Side-chain swaps in a nanobody against a helix-turn-helix protein

The target is a helix-turn-helix domain-containing protein from Bacillaceae.

Target sequence: MTKFVFANVDELREFMDKEVITTSEAIEIIGCSRQNLKQLVDHKTLNPIKSTNRDRLFLRKDIEGYKKKR

Starting nanobody, numbered sequentially along the chain: QVQLVESGGGLVQTGDSLRLSCAASGRTSDLLLWGWFRQAPGKERELVAAIFDNGDIKYYADFAKGRFTISRDNAKNMLYLRMSSLKPEDTAVYYCAAVLITFRGGGKIIYFYWGQGTQVTVSS

This is the structural model for those sequences.
């Protein structure tokens, strides 16, 4: 069972720093190309928590979970 | 910038319910997390409840589970906290909070925005 728990401002800040990652961080963790990651998102194999004009944000646990299953 | 304005606080009795509202304005499309913290005198500000922007993930502090419900209305840019079965230990200033992440130089920058707070007082 995986839980996200942050009880105060310091823990929230640490959560945002460590557990919310960019596309560049995600591809480095998985060991895949940017094109491969885009395909995973397009096919809803991975779901970013936020997408902007400049980048996507993922939960580290989702990326690491995908890497483990692959 | 994002501006947050809380409302709905007040004086209530033990066992009462109360709904807090938070109106957001400004550049709200970049919000990642939107939630409520509270601060009682002499204590640090603590999480009550939060929602990620997509609405799929909600977090509740242990003291809030089963008693408080967080929700949002995207069309109105409003965040709500319905509090039921209130106790004197729930007395605090309640703050609406938002986290925005932007990208610069290959990294991310994290911004925290806070409302001015709304007082909730629960009497015996």
């Amino acid at each position: 069972m995986t839980k996200f728990v942050f009880a105060n401002v310091d823990e929230l800040r640490e959560f945002m720093d460590k557990e919310v990652i960019t596309t560049s961080e995600a591809i480095e963790i998985i060991g895949c190309s940017r094109q491969n990651l885009k395909q995973l998102v397009d096919h809803k194999t991975l779901n970013p928590i936020k997408s902007t004009n400049r980048d996507r944000l993922f939960l580290r646990k989702d990326i690491e979970g995908y890497k483990k299953k692959r | 910038q994002v501006q947050l304005v809380e409302s709905g606080g007040g004086l209530v009795q033990t066992g009462d319910s109360l709904r807090l509202s938070c109106a957001a304005s400004g550049r709200t499309s970049d919000l990642l997390l939107w939630g409520w913290f509270r601060q009682a005198p002499g204590k640090e500000r603590e999480l009550v409840a939060a929602i990620f922007d997509n609405g799929d993930i909600k977090y509740y502090a242990d003291f809030a589970k089963g008693r408080f419900t967080i929700s949002r209305d995207n069309a109105k840019n409003m965040l709500y906290l319905r509090m039921s079965s209130l106790k004197p230990e729930d007395t605090a200033v309640y703050y609406c909070a938002a986290v925005l992440i932007t990208f610069r130089g290959g990294g991310k920058i994290i911004y925290f925005y806070w409302g001015q707070g709304t007082q909730v007082t629960v009497s015996s």

Every structure and binding effect described here is a computed prediction, and none was measured.

The first mutant was Ile101→Glu + Lys108→Val, both in the nanobody's CDR3. Ile101 lay against target Leu57, while Lys108 hydrogen-bonded to the backbone of target Asp17 and Val20. It scored far below the starting template, with no reliable binding position. Putting a charge beside leucine or removing the lysine's hydrogen-bonding amine could each be responsible.

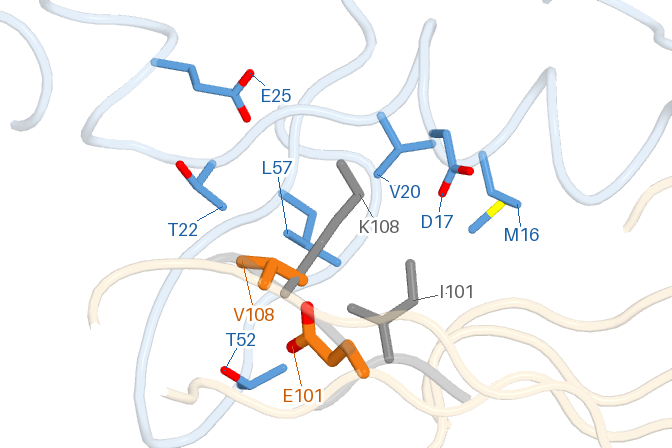
Ile101→Glu + Lys108→Val near target Asp17, Val20 and Leu57, with old side chains gray, new ones orange and target residues blue. These views use one predicted model apiece and draw its polar contacts as dashes; the text follows the consensus of the predictions, so the two can differ.

Val99→Phe + Lys108→His changed that lysine and a CDR3 valine touching target Met16. The predicted effect was negative. Phe99 added target Leu12 and Arg13, but His108 only grazed Val20, Thr22 and Glu25, perhaps being too short to replace lysine. Framework Leu47 also lost its backbone hydrogen bond to target Ala7.

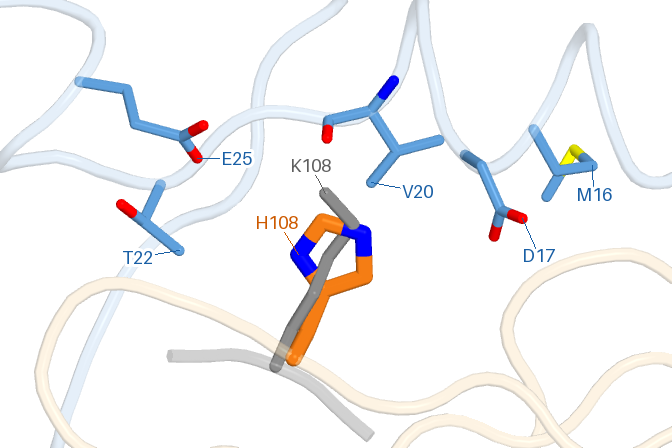
Lys108→His near target Asp17, Val20, Thr22 and Glu25.

Leu32→Trp replaced a CDR1 leucine nestled among target Met16, Ile49, Lys50 and Leu57. This mutant came out far behind in the prediction and could not be docked with confidence. The largely hydrophobic pocket probably lacks room for tryptophan.

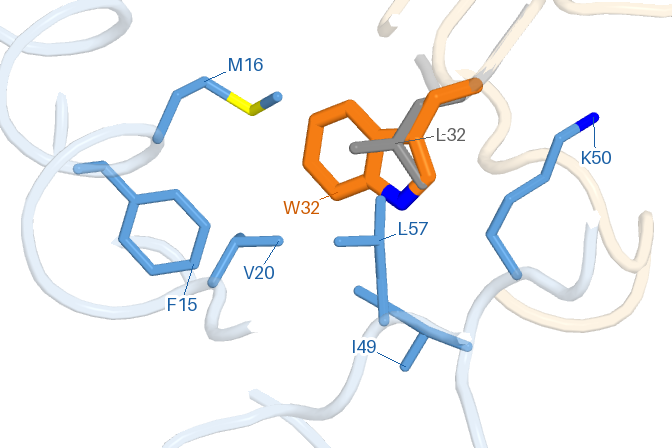
Leu32→Trp among target Met16, Ile49, Lys50 and Leu57.

In Leu33→Arg + Phe112→Tyr, the CDR1 leucine had touched target Phe6 and Met16, and the CDR3 phenylalanine Leu12 and Arg13. The pair was predicted to weaken binding greatly, leaving the complex uncertain. A charge on a greasy patch is the likelier culprit, though neither swap was tested alone.

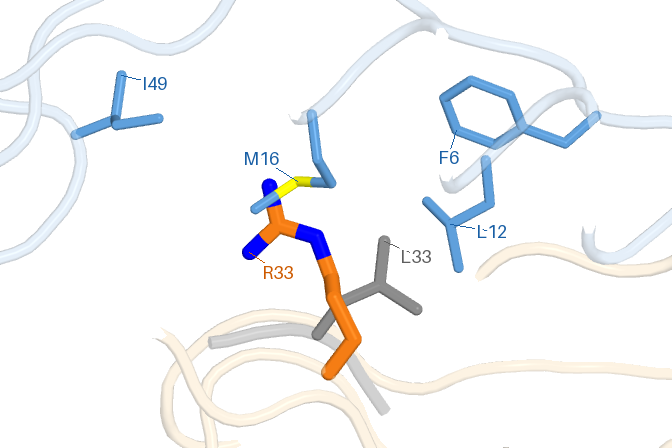
Leu33→Arg near target Phe6, Leu12 and Met16.

Ile110→Leu altered a CDR3 residue resting on target Met16 and Asp17. Predicted binding was essentially unchanged, and the template stayed. Leu110 kept only Met16, suggesting that the contact with Asp17 was dispensable.

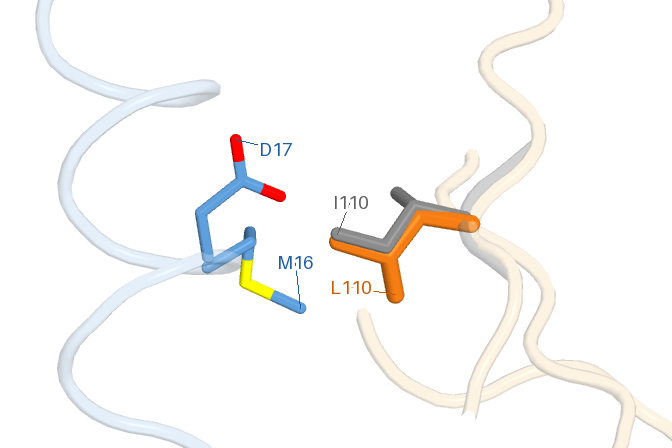
Ile110→Leu beside target Met16 and Asp17.

Ile110→Lys + Phe112→Val changed the CDR3 residues covering Leu12, Arg13, Met16 and Asp17 on a target helix. It was a much poorer predicted binder, without a trustworthy placement. Lysine may suit Met16 badly, and valine may be too short to reach Arg13.

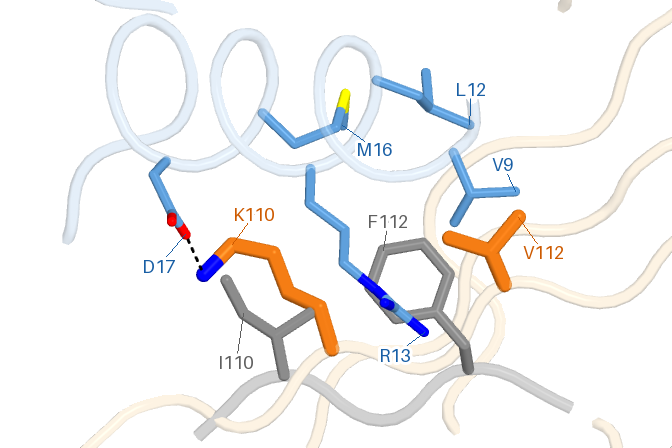
Ile110→Lys + Phe112→Val near target Leu12, Arg13, Met16 and Asp17.

Phe103→Tyr + Lys108→Phe combined a swap of the hydrogen-bonding lysine with one at a CDR3 ring touching target Thr22, Asp55 and Leu57. The mutant scored far below the template, and its binding mode was unresolved. Phenylalanine cannot supply the lysine's hydrogen bonds, a plausible but unisolated cause.

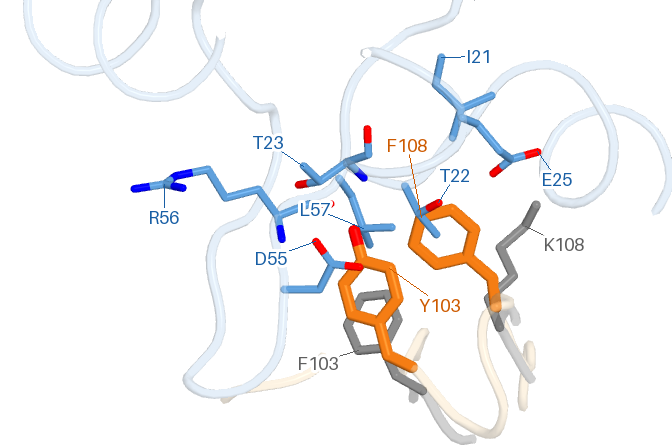
Phe103→Tyr + Lys108→Phe, laid onto the earlier design's pose, near target Thr22, Glu25, Asp55 and Leu57.

Leu32→Gln + Phe103→Asn put amides in place of two residues that both contacted target Leu57. The predicted effect was strongly negative, and no dependable complex emerged. Polar groups presumably made poor substitutes on this hydrophobic surface.

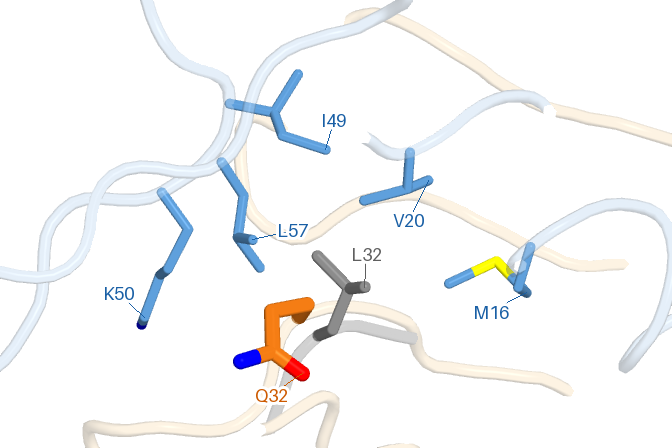
Leu32→Gln among target Met16, Ile49, Lys50 and Leu57.

Leu31→Ile + Asp53→Arg involved two partners of target Lys50: CDR1 Leu31 through a backbone hydrogen bond, and CDR2 Asp53 through a salt bridge. The mutant scored about level with the template and was not kept. Both links vanished, as did nanobody Ser29's hydrogen bond to Lys50. Arg53 leaned on target Ile49 instead, and new hydrophobic contacts elsewhere may have compensated.

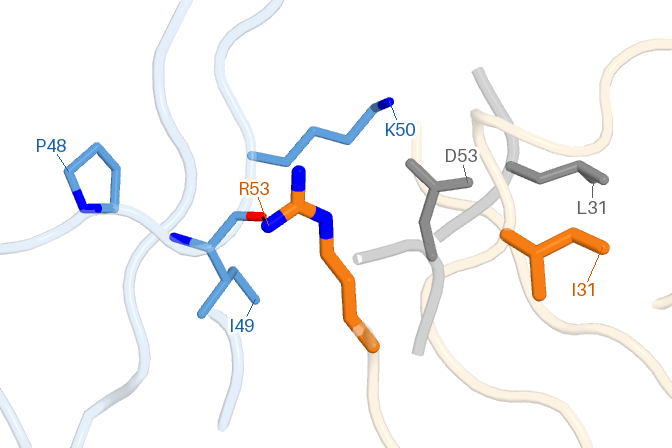
Leu31→Ile + Asp53→Arg near target Pro48, Ile49 and Lys50.

Tyr59→Leu + Phe112→Asn removed a CDR2 ring touching target Phe6 and the CDR3 ring against Leu12 and Arg13. It came out behind in the prediction. Leu59 shifted to target Phe4, Asn112 hardly reached Arg13, and the backbone bond from nanobody Leu47 to target Ala7 disappeared. The smaller side chains may have loosened this side of the interface.

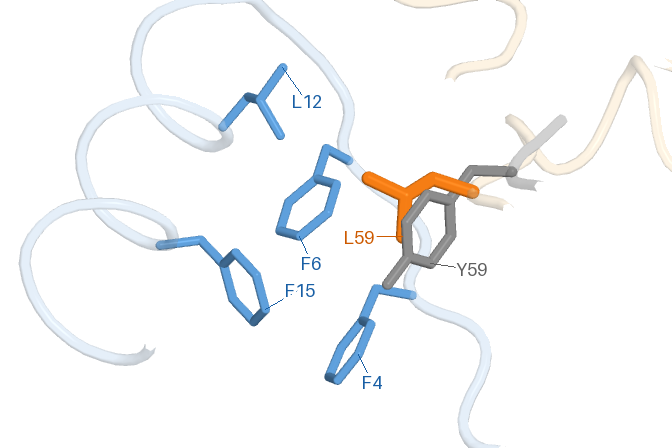
Tyr59→Leu near target Phe4, Phe6 and Phe15.

Lys108→Arg kept the positive charge facing the backbone of target Asp17 and Val20. The prediction hardly moved, so lysine stayed. Arg108 preserved those hydrogen bonds, added one to the Met16 backbone and formed a salt bridge with Glu25. Lost contacts, from nanobody Ile101 to target Leu57 and Phe103 to Asp55, may have offset the gains.

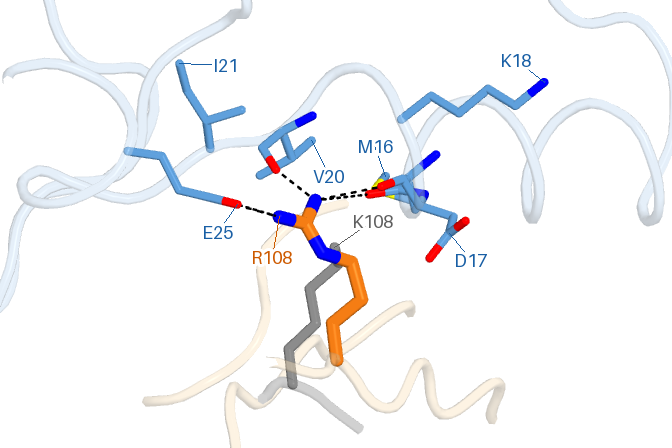
Lys108→Arg near target Met16, Asp17, Val20 and Glu25, with the old binder laid onto the new pose.

Val99→Pro + Phe103→Leu changed CDR3's valine on target Met16 and its ring on Thr22, Asp55 and Leu57. This was a far poorer predicted binder, with no convincing docked arrangement. Proline may have distorted the loop, or leucine covered too little surface.

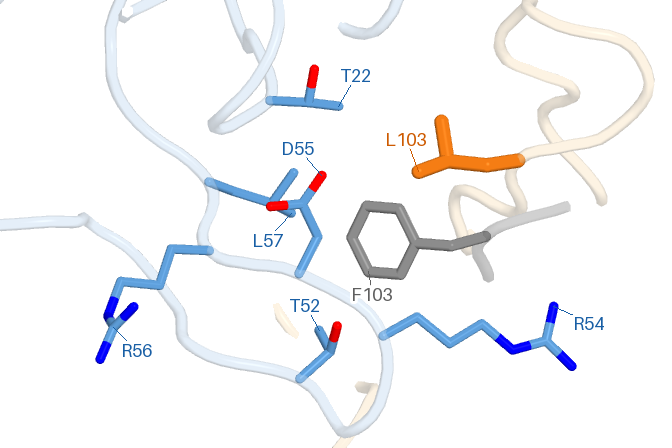
Phe103→Leu near target Thr22, Asp55 and Leu57.

Phe103→Tyr + Phe112→Glu revisited that ring and the one against target Leu12 and Arg13. The pair was predicted to strengthen binding and became the template. Glu112 formed a salt bridge with Arg13, while Tyr103 touched Thr22 and made a backbone hydrogen bond with Arg54. Charge pairing is an appealing explanation, although the swaps came together. Tyrosine at 103 was evidently tolerable, pointing to Phe108 in the earlier pairing.

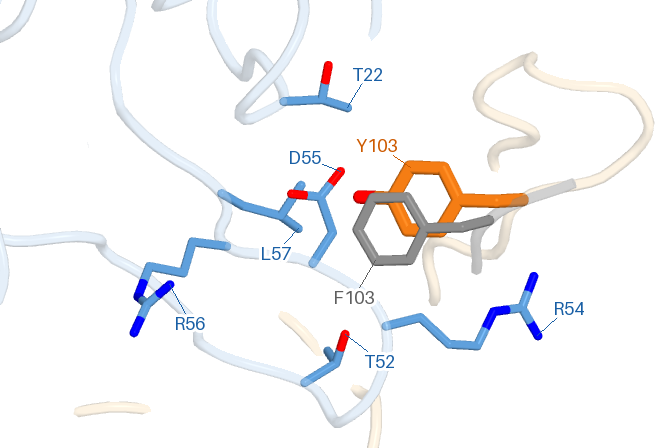
Phe103→Tyr near target Thr22, Arg54, Asp55 and Leu57.

Leu32→Met + Glu112→Gln altered the leucine among target Met16, Val20, Ile49, Lys50 and Leu57, and the glutamate paired with Arg13. It scored far below the new template and could not be placed reliably. Glutamine gives up the salt bridge, and flexible methionine may fit the pocket less well.

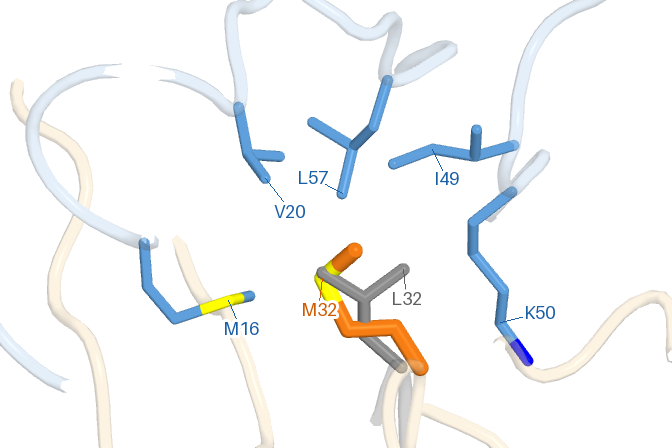
Leu32→Met among target Met16, Val20, Ile49, Lys50 and Leu57.

Gly55→Val + Ile110→Val changed a CDR2 glycine with no consistent target contact and the isoleucine on target Met16 and Asp17. The mutant came out ahead in the prediction, and both swaps joined the template. Val55 reached target Ile49, and Val110 retained Met16. Nanobody Asn54 hydrogen-bonded to target Lys50 as the Asp53 salt bridge disappeared. Extra hydrophobic contact at Ile49 may have helped, though neither valine was tested separately.

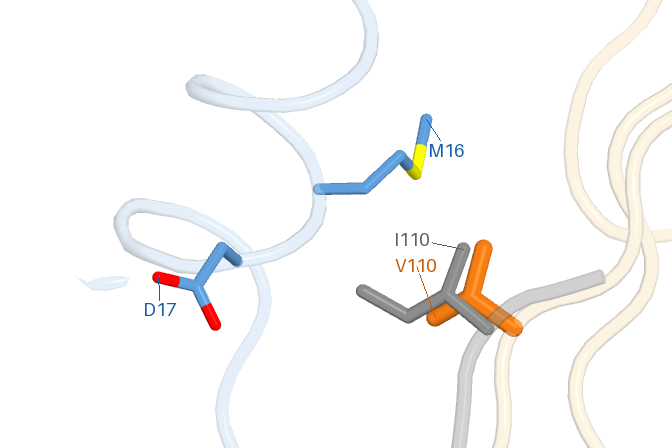
Ile110→Val beside target Met16 and Asp17.

Asp30→Thr + Leu33→Phe swapped CDR1 residues, one brushing target Lys50 and the other lying on Phe6 and Met16. The predicted effect was strongly negative. Thr30 remained peripheral, and Phe33 added target Leu12. However, nanobody Phe52 moved off target Ile49 toward Phe4, Phe6 and Met16, and Asn54 lost its bond to Lys50. The larger ring may have pushed CDR2 out of place.

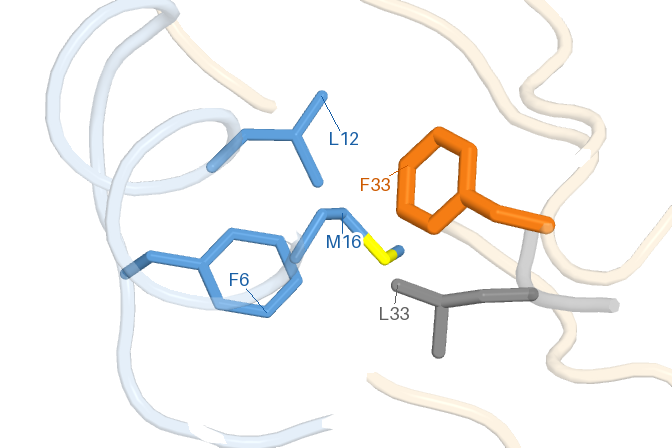
Leu33→Phe near target Phe6, Leu12 and Met16.

Tyr103→Phe restored the original CDR3 residue, where tyrosine in the current template touched target Asp55 and Leu57. It scored above the template and was kept. Phe103 held both contacts and added Thr52 and Arg54, while nanobody Ile101 regained target Met16. The ring apparently sat better without a hydroxyl, which suggests that Glu112 drove the earlier gain.

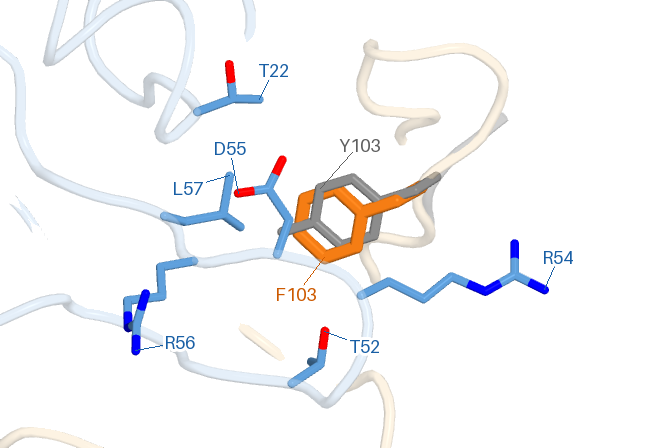
Tyr103→Phe near target Thr52, Arg54, Asp55 and Leu57.

That mutant was the best overall, a far better predicted binder than the start, with a confidently modelled interface. Its net changes were Gly55→Val + Ile110→Val + Phe112→Glu.

Final nanobody: QVQLVESGGGLVQTGDSLRLSCAASGRTSDLLLWGWFRQAPGKERELVAAIFDNVDIKYYADFAKGRFTISRDNAKNMLYLRMSSLKPEDTAVYYCAAVLITFRGGGKIVYEYWGQGTQVTVSS

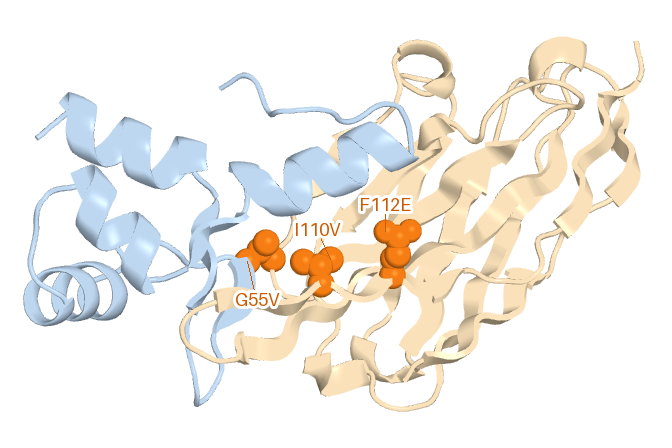
The final complex, with the target pale blue, the nanobody pale orange and side chains that differ from the start as orange spheres.

For this target, the predictions favor a closely fitted hydrophobic core. Nanobody Leu32 sits among target Met16, Ile49 and Leu57, supported by Leu33, Phe52, Val99 and Ile101, while Phe103 covers the region around target Asp55 and Leu57. Small or medium aliphatic residues suit nanobody position 110 beside target Met16, and valine appears to suit position 55 beside Ile49. Nanobody Phe37, Leu47 and Tyr59 gather around target Phe6.

Around that core, they favor glutamate at nanobody position 112 facing target Arg13, and lysine or arginine at 108 to hydrogen-bond with the backbone of Asp17 and Val20. The salt bridge to target Lys50 appears optional. They argue against tryptophan at nanobody position 32 and, less certainly because those swaps came in pairs, against a larger ring at 33, charged or amide side chains in the core, and losing the long basic residue at 108.